Design review: an antibody Fv against ribosomal silencing factor RsfS

The binder covers a surface of RsfS, from Verrucomicrobiota, where the exposed face of a beta sheet meets a helical stretch. Aromatic and aliphatic side chains lie there alongside charged and polar ones. All structures and outcomes described here come from computation, and none from experiment.

Target sequence: MLAQSCKKVILEKKGISPIILDLRKISSFVDFFVVCTATSEPHLKALAFGLEQKIREEFNLHPLHIEGSPKSHWVIIDYGPVLVHVFMEEERAFYELEKLWGDAPVL

Starting Fv: VH: EVQLVESGAEVKKPGSSVKVSCKASGGSFRMSSISWVRQAPGQGLEWMGRIIILYGKTRYAQKFQGRVTITADESTSTAYMELSSLRSEDTAVYYCARALGIAEHHGIAYWGQGTTVTVSS VL: QSALTQPASVSGSLGQSVTISCTGTSSDVRALRLVSWYQQHPGKAPNLMIYDDDRASGVSNRFSGSKSGNTASLTISGLQAEDEADYYCSSDAKGFLLVFGGGTKLTVL

Computed backbone of the complex, before any changes:
């Protein structure tokens, strides 16, 4: 499952507190959010690059779109049914995506 | 190239509602954040709220909470802003505007031409 | 009171530099986050100039943004007549909210 593979890569690259939000019963456009925290801009860059590389190797998949940047402290990697959000801690706490989708099961 | 075209000018009576449309072309409508910003004659810019299309989520400035409704129709790539219980101080130009992206929602890069709404008896 | 305070007006001579300030002043905006700057000529829609410390596409390198503590600054060097306009700052706020400053009228002398 793509979302679980994303979480696995994040853990291997020492991403902090990765979670999967299951949106399948509440969104018609997205099946899963994968959310994690980076400790620095270089770490955020390494996570995003590592995800792109490993998902390409394992699934032959490229992102449809990548938004944000390490400089913005928030990167969104759009795989279609799976969106990966890589935040710095302050931004993750600030935007609180988990609360926005508080009725989604956490896997 | 992103373009936003708004509906035409409106003249409204106090107590009524207005609904302004914003047709988007270019770029990915699904991946956009559309804001509504108004400007009364001789006054500054006032951010009213936004919709993040992919999330289907809206956020409103506190001043407008309860009077404004922002919606979108993906099939027509059109966003809408409805303002109810109109009063004379709602006379303004209403802009729809698209941010650079969801993560860069603070940078509102693409603006419609503006819709003049006049509220008078 | 606006949550972001800008001077009502500033002026500068052709070829000189001018700086426009933007300061968070309310309990709801205790520190500036992700500041943007907009230029607006009379009768026109606003135009994004700066978002955070990046210039928007097509914007002259005469425009630069900076931030220190609770104050952001837009600096315009080599002032030209067409720089005469209204300038607005904005700040990112919690919950995907956004706030504009009150605006600054730049007069080029």
């Amino acid at each position: 499952m793509l979302a679980q593979s994303c979480k696995k890569v994040i853990l291997e690259k020492k991403g902090i507190s990765p979670i999967i939000l299951d949106l399948r019963k509440i969104s018609s456009f997205v099946d899963f959010f994968v959310v994690c925290t980076a400790t620095s801009e270089p770490h955020l860059k390494a996570l995003a690059f590592g995800l792109e590389q490993k998902i390409r190797e394992e699934f032959n998949l490229h992102p449809l779109h990548i938004e944000g940047s390490p400089k913005s402290h928030w990167v969104i990697i759009d795989y279609g049914p799976v969106l990966v959000h890589v935040f710095m801690e302050e931004e993750r706490a600030f935007y609180e995506l988990e609360k926005l989708w508080g009725d989604a099961p956490v896997l | 190239e992103v373009q936003l075209v708004e509906s035409g000018a409106e003249v409204k009576k106090p107590g009524s509602s207005v609904k302004v449309s914003c047709k988007a072309s270019g770029g990915s409508f699904r991946m956009s954040s559309i804001s509504w910003v108004r400007q009364a004659p001789g006054q500054g810019l006032e951010w009213m709220g936004r919709i993040i299309i992919l999330y289907g989520k809206t956020r409103y400035a506190q001043k407008f909470q309860g009077r404004v409704t922002i919606t979108a129709d993906e099939s027509t790539s059109t966003a809408y802003m409805e303002l109810s219980s109109l009063r004379s101080e709602d006379t303004a130009v209403y802009y729809c505007a698209r941010a650079l992206g969801i993560a860069e929602h603070h940078g509102i890069a693409y603006w419609g031409q503006g819709t003049t709404v006049t509220v008078s008896s | 009171q606006s949550a972001l305070t800008q001077p009502a007006s500033v002026s500068g001579s052709l070829g000189q530099s001018v700086t426009i300030s933007c300061t968070g002043t309310s309990s709801d905006v205790r520190a500036l986050r992700l500041v943007s700057w907009y230029q607006q000529h009379p009768g026109k829609a606003p135009n994004l100039m700066i978002y955070d410390d990046d210039r928007a596409s097509g914007v002259s390198n005469r425009f630069s943004g900076s931030k220190s503590g609770n104050t952001a600054s837009l600096t315009i060097s080599g002032l030209q007549a067409e720089d005469e306009a209204d300038y607005y700052c904005s700040s990112d706020a919690k919950g995907f909210l956004l706030v504009f400053g009150g605006g600054t009228k730049l007069t080029v002398l």

Numbering is sequential along each chain, not by an antibody scheme. Binder residues are marked heavy-chain or light-chain, and unmarked residues belong to the target. At the start, heavy-chain Y55 rests against F33, H85 and L97, the backbone of heavy-chain I102 hydrogen-bonds to E67, and light-chain F96 lies against W74, Y95 and L97. Each design is built on and compared with the reference, meaning the best design so far, initially the starting Fv.

1. When it comes to heavy-chain I102L and E104L, predicted binding stays about where it was. In CDR-H3, heavy-chain L102 keeps the backbone hydrogen bond to E67 and the contact with I76, while heavy-chain position 104 only grazes the target before and after. Preserving that bond and the nonpolar bulk may explain the tolerance. The reference is unchanged.

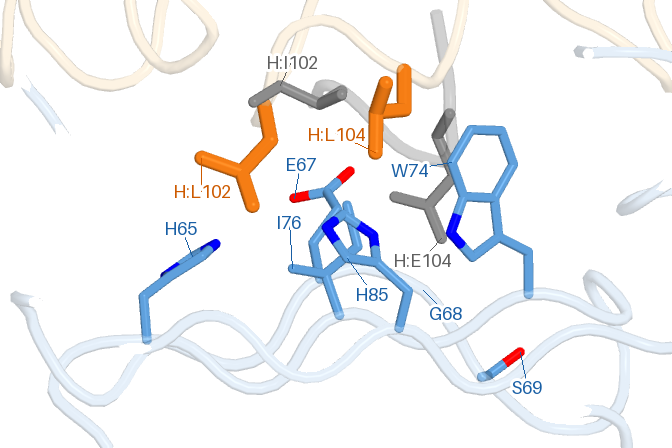
Heavy-chain I102L and E104L near E67, S69, W74 and I76, with old side chains gray, new ones orange and target residues blue. In every panel, a dashed line is a polar contact in that particular model; the text follows the consensus of the predictions, so the two can differ.

2. Under heavy-chain I102L and light-chain F96G, modelled affinity moves downward. The leucine keeps its predecessor's contacts, but glycine strips CDR-L3 of the ring that lay against W74, Y95 and L97, and the binder shifts. Since the same leucine is tolerated in design 1, the missing ring is the likelier cause.

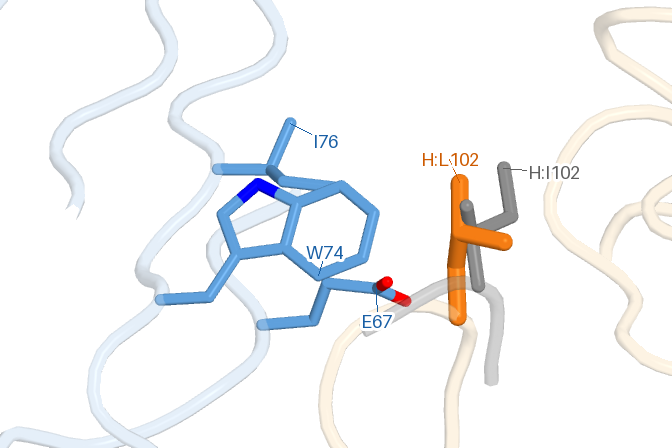
Heavy-chain I102L beside E67, W74 and I76.

3. Heavy-chain S33A and I53V make the binder superior to the reference in predicted binding. Neither position, in CDR-H1 and CDR-H2 respectively, has a steady target contact before or after, so the effect is presumably indirect. The binder resettles, bringing heavy-chain R30 to F29, heavy-chain M31 to L83 and heavy-chain I52 to W74, while heavy-chain K57 leaves L100 and W101. Both replacements carry forward.

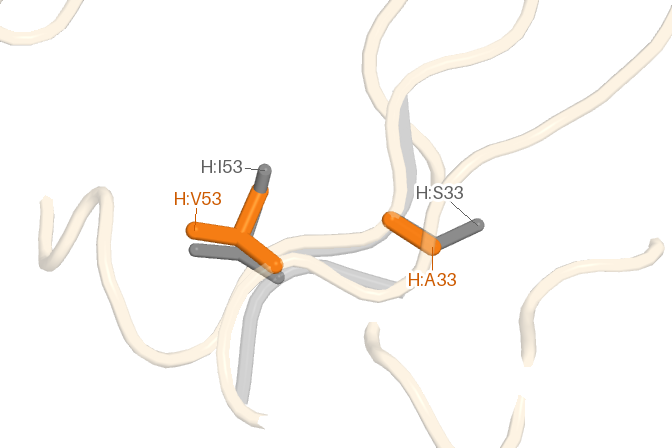
Heavy-chain S33A and I53V, with the old binder laid onto the new pose and no target residue near enough to draw.

4. The change to heavy-chain I102Y and light-chain F96W seems to hurt predicted binding. Tyrosine retains the E67 backbone bond and the I76 contact. Light-chain F96 sits by E90, E91 and F94 in this reference, whereas tryptophan meets W74 and Y95, which heavy-chain I52 loses as the binder moves. The larger rings may be hard to accommodate, though neither is tested alone.

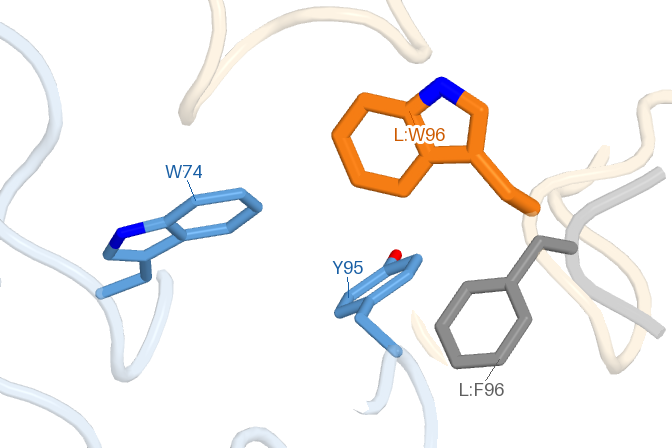
Light-chain F96W beside W74 and Y95, with the old binder laid onto the new pose.

5. Summary for heavy-chain R30G and light-chain D52Y: a neutral change in the predictions. Glycine gives up the CDR-H1 contact with F29, and tyrosine gives up the CDR-L2 salt bridge to K71. A new salt bridge between light-chain R33 and E91 may compensate, or the lost contacts may matter little in this pose. Neither replacement is kept.

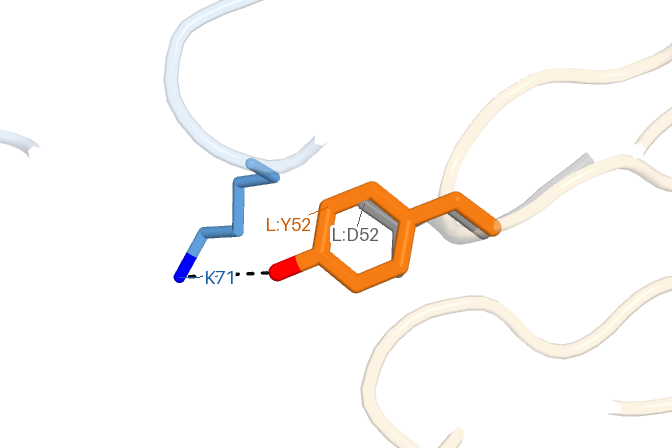
Light-chain D52Y beside K71.

6. With heavy-chain I52L and A109E, affinity is expected to increase. The CDR-H2 leucine touches W74 and Y95 as isoleucine did, and the CDR-H3 glutamate makes no steady target contact. Elsewhere, heavy-chain E104 gains hydrogen bonds to E67, S69 and S72, although some nonpolar contact with I76 and L83 goes. Better seating of CDR-H3 is a plausible explanation, and both replacements enter the reference.

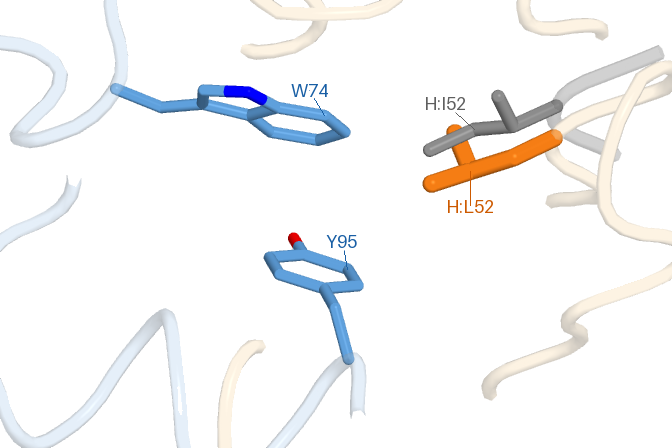
Heavy-chain I52L beside W74 and Y95.

7. When it comes to heavy-chain E104S and H106G, computed binding gets worse. Serine loses the glutamate's hydrogen bonds to E67, S69 and S72 and its contact with G68, while glycine removes the histidine that leaned on S72. Both shorter residues probably loosen CDR-H3. The glutamate could be replaced without penalty in design 1, but there it had yet to form these bonds.

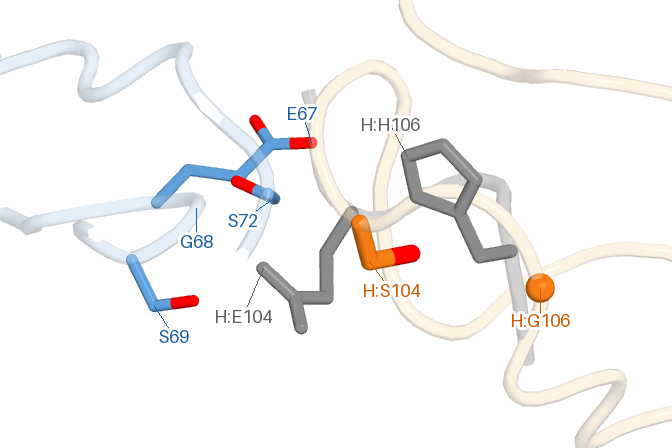
Heavy-chain E104S and H106G near E67, G68, S69 and S72.

8. Under heavy-chain I102L and light-chain L32F, predicted affinity moves downward. The leucine preserves the backbone bond to E67, and the CDR-L1 position has no steady contact with either side chain, so the local contacts do not explain the result. Heavy-chain E104, however, loses its hydrogen bonds to E67, S69 and S72, suggesting an indirect disturbance from one or both replacements.

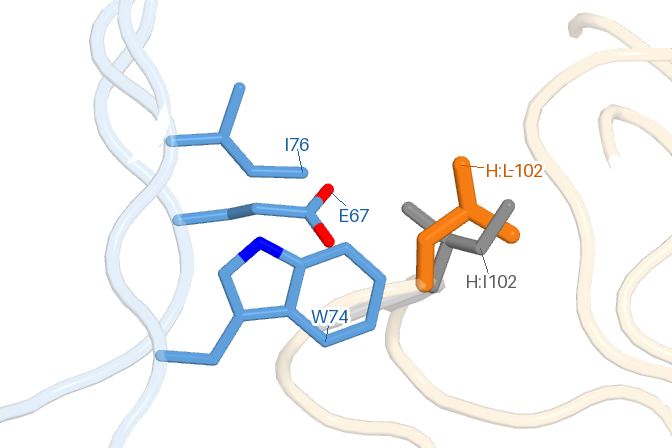
Heavy-chain I102L near E67, W74 and I76.

9. Heavy-chain G101L and I102Q make the binder inferior to the reference in modelled binding. Leucine reaches W74 and I76, and glutamine lies against E67, G68 and W74, but the backbone bond from heavy-chain position 102 to E67 disappears. The binder shifts, and CDR-H1 loses contacts with F29. The added bulk may cost CDR-H3 a favorable backbone arrangement.

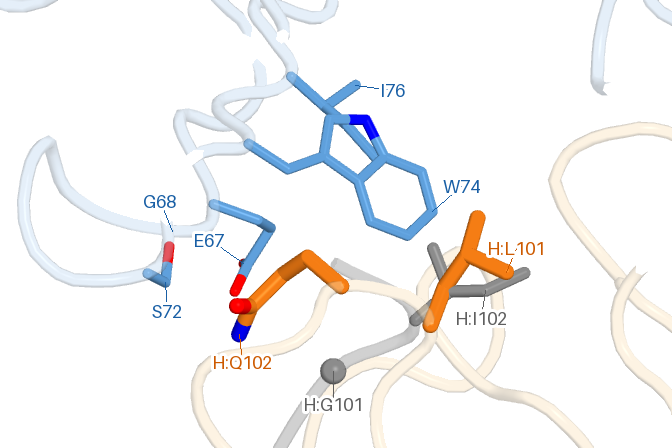
Heavy-chain G101L and I102Q near E67, G68, W74 and I76.

10. The change to light-chain A31F and D92E seems to help predicted binding. Glutamate, one methylene longer than aspartate, reaches from CDR-L3 to F94, while the CDR-L1 phenylalanine finds no steady partner. As the binder repositions, heavy-chain S28 hydrogen-bonds to H65, and heavy-chain R30 gains a salt bridge to D78 and a hydrogen bond to the G80 backbone. These gains may outweigh the departure of heavy-chain L52 from W74 and Y95. Both replacements carry forward, their separate contributions unknown.

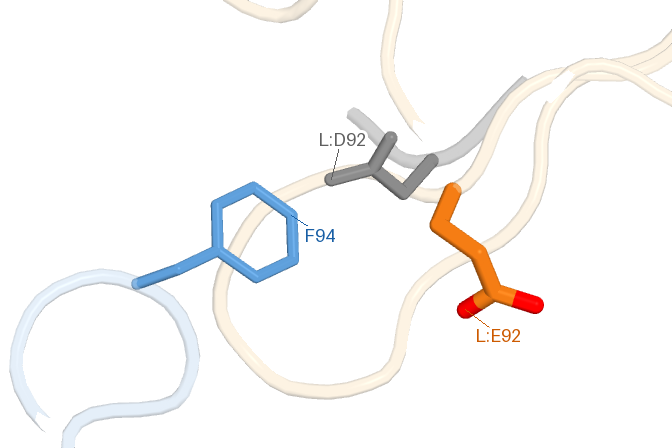
Light-chain D92E beside F94, with the old binder laid onto the new pose.

11. Summary for light-chain E92H and F96D: a large predicted setback. Histidine loses the F94 contact. Light-chain F96 lies among W74, Y95, L97 and L100 in this reference, and aspartate retains only Y95. A small charged group is probably a poor match for that hydrophobic patch, though the histidine may share the cost.

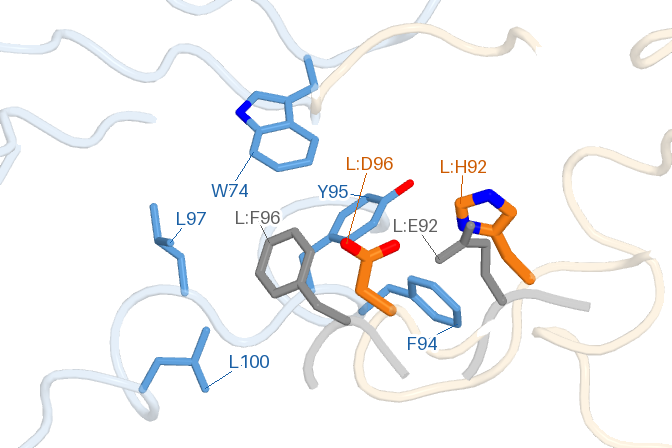
Light-chain E92H and F96D near W74, F94, Y95, L97 and L100.

12. With heavy-chain Y55F and E104G, affinity is expected to decrease. Phenylalanine keeps the ring's contacts with F33, L83, H85, L97 and W101 and adds W74 and I76, but has no hydroxyl to bond to H85. Glycine loses the hydrogen bonds to E67 and S69. Wider nonpolar contact apparently cannot make up for the combined polar losses.

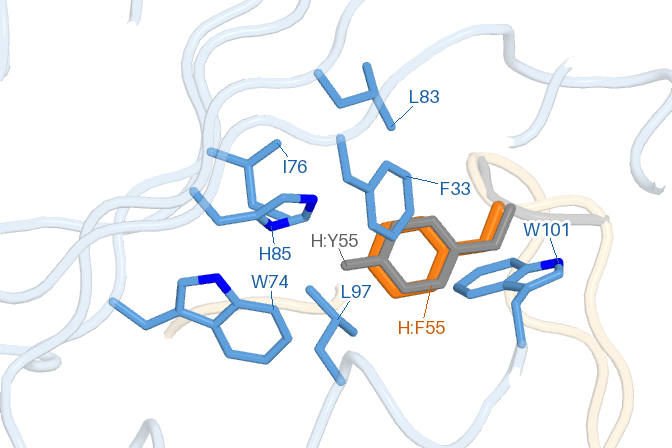
Heavy-chain Y55F among F33, L83, H85, L97 and W101.

13. When it comes to heavy-chain M31R and H105P, predicted binding gets far worse. Arginine trades methionine's contacts with H65 and E67 for salt bridges to E67 and D78, but heavy-chain R30 loses its hold on D78 and G80 as the binder shifts. Proline gives up the hydrogen bond to the S72 backbone and only brushes Y95. The neighboring arginines may compete for D78, and proline may also distort CDR-H3.

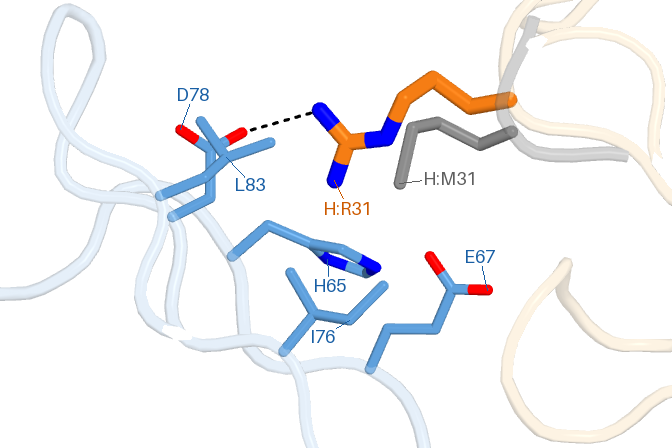
Heavy-chain M31R near H65, E67 and D78, with the old binder laid onto the new pose.

14. Under heavy-chain I102L and H105P, modelled affinity moves sharply downward. Proline again loses the S72 bond and most of the contact with Y95, while leucine keeps I76 but loses W74 and the E67 backbone bond. That bond survives the same leucine in designs 1, 2 and 8, which points toward proline's constrained backbone as the disturbance, although the reference differs here.

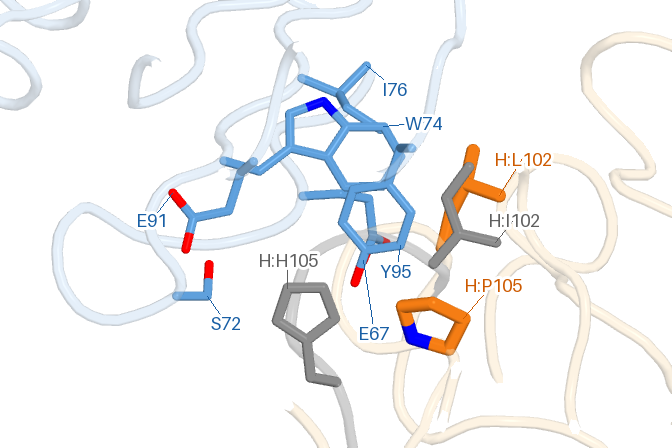
Heavy-chain I102L and H105P near E67, S72, W74, I76 and Y95.

15. Heavy-chain R30H and light-chain F96I make the binder far inferior to the reference in predicted binding. Histidine, shorter and mostly uncharged, settles by F29 and abandons H65, D78 and G80. Isoleucine touches F94 and Y95 but leaves W74, L97 and L100, and the binder shifts. Hydrophobic character alone may not substitute for a flat ring, though the lost salt bridge could matter as much.

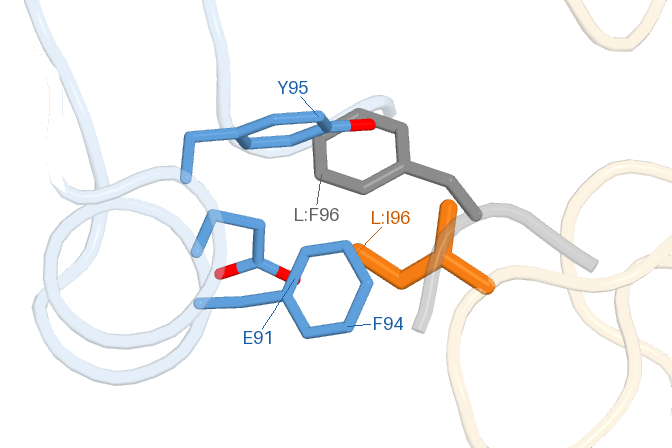
Light-chain F96I near E91, F94 and Y95, with the old binder laid onto the new pose.

16. The change to heavy-chain R30Q and G101M seems to hurt computed binding badly. Neutral glutamine cannot form the D78 salt bridge and, like histidine, ends up by F29. Methionine adds contact with I76, but the binder moves and CDR-H1 loses contacts with H65 and E67. Either the missing charge or the bulk replacing glycine could be responsible, echoing designs 15 and 9.

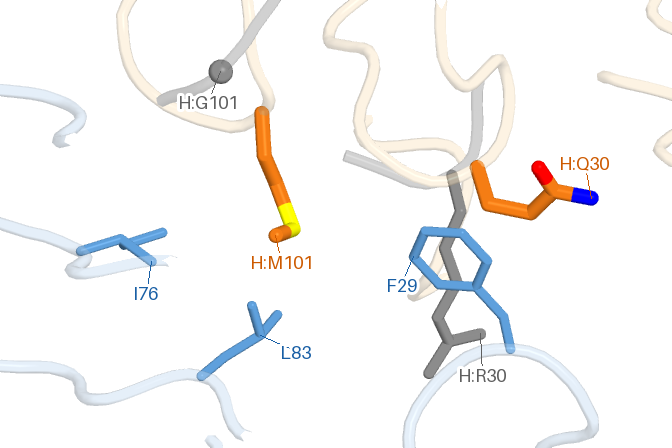
Heavy-chain R30Q and G101M near F29, I76 and L83, with the old binder laid onto the new pose.

17. Summary for heavy-chain Y55L and light-chain E92L: a major predicted setback. The heavy-chain leucine still finds nonpolar partners in F33, W74, L97 and L100, but loses L83, W101 and the hydrogen bond to H85. The light-chain leucine lets go of F94, and the shifted binder loses CDR-H1 bonds to H65 and G80. Tyrosine's reach and hydroxyl may help fix the overall orientation.

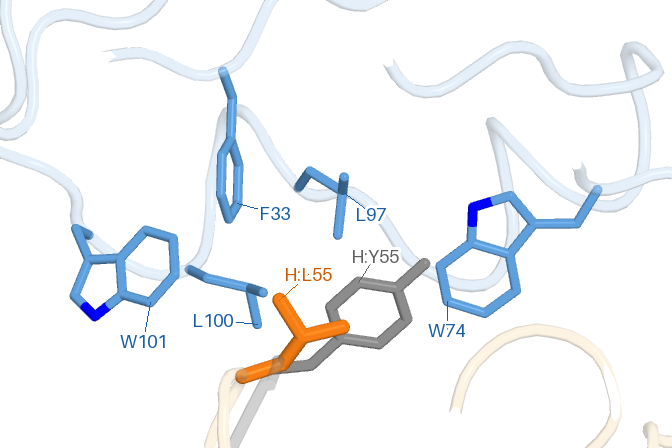
Heavy-chain Y55L near F33, W74, L97 and L100, with the old binder laid onto the new pose.

18. With heavy-chain Y55L and I102L, affinity is expected to decrease steeply. The CDR-H2 leucine misses F33, L83 and H85, and the CDR-H3 leucine stays against W74 and I76 without the E67 backbone bond. The binder shifts, separating heavy-chain R30 from D78 and G80. Alongside design 17, this suggests that losing the tyrosine is costly, though neither design isolates it.

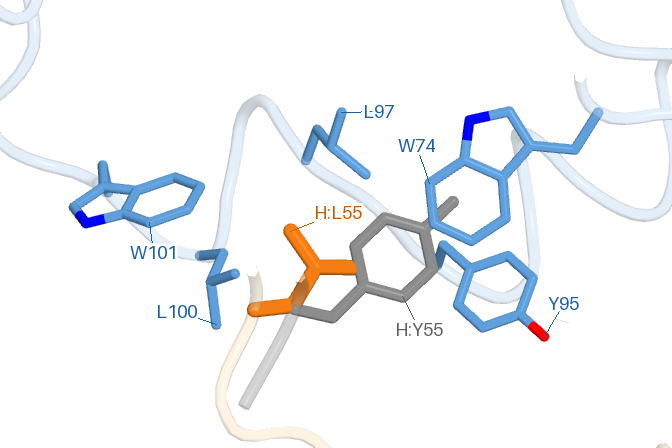
Heavy-chain Y55L near W74, L97, L100 and W101, with the old binder laid onto the new pose.

The best overall is design 10, which carries heavy-chain S33A, I52L, I53V and A109E with light-chain A31F and D92E. It is predicted to bind far better than the starting Fv, and its interface is modelled with confidence.

Final Fv: VH: EVQLVESGAEVKKPGSSVKVSCKASGGSFRMSAISWVRQAPGQGLEWMGRILVLYGKTRYAQKFQGRVTITADESTSTAYMELSSLRSEDTAVYYCARALGIAEHHGIEYWGQGTTVTVSS VL: QSALTQPASVSGSLGQSVTISCTGTSSDVRFLRLVSWYQQHPGKAPNLMIYDDDRASGVSNRFSGSKSGNTASLTISGLQAEDEADYYCSSEAKGFLLVFGGGTKLTVL

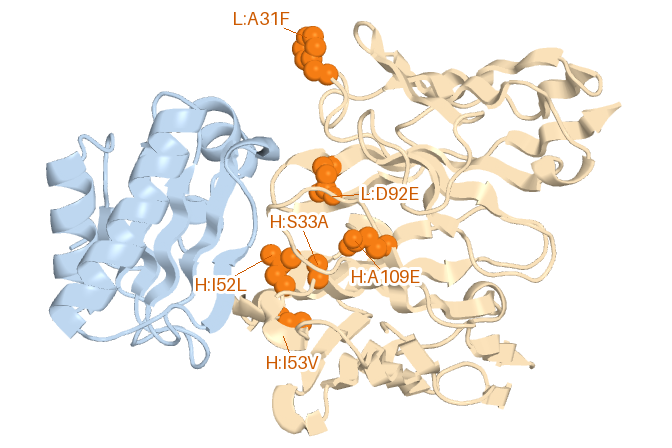
The final complex, with the target pale blue, the binder pale orange and side chains that differ from the start as orange spheres.

The predictions favor aromatic rings on this target's hydrophobic surface. At heavy-chain position 55 they favor tyrosine, which sits among F33, L83, L97 and W101 and hydrogen-bonds to H85. At light-chain position 96 they favor phenylalanine, against W74, Y95, L97 and L100. Nearby, light-chain E92 reaches F94 and light-chain R33 pairs with E91.

They also favor polar anchors around those rings. Heavy-chain R30 appears dispensable while it only touches F29, but a long, positive side chain looks valuable once it reaches D78 and G80. In CDR-H3, the preferred arrangement keeps heavy-chain G101 small, lets the backbone of heavy-chain I102, A103 and E104 bond to E67, and places heavy-chain E104 and H105 at S69 and S72.

The replacements to avoid, on these predictions, are proline at heavy-chain position 105, bulk at heavy-chain position 101, loss of either aromatic ring, and shortening of a polar side chain that is already engaged. Because replacements come in pairs throughout, each preference is an inference. The favored designs leave the main contact residues intact and make mostly modest changes around them, which appear to let the loops sit better on the target.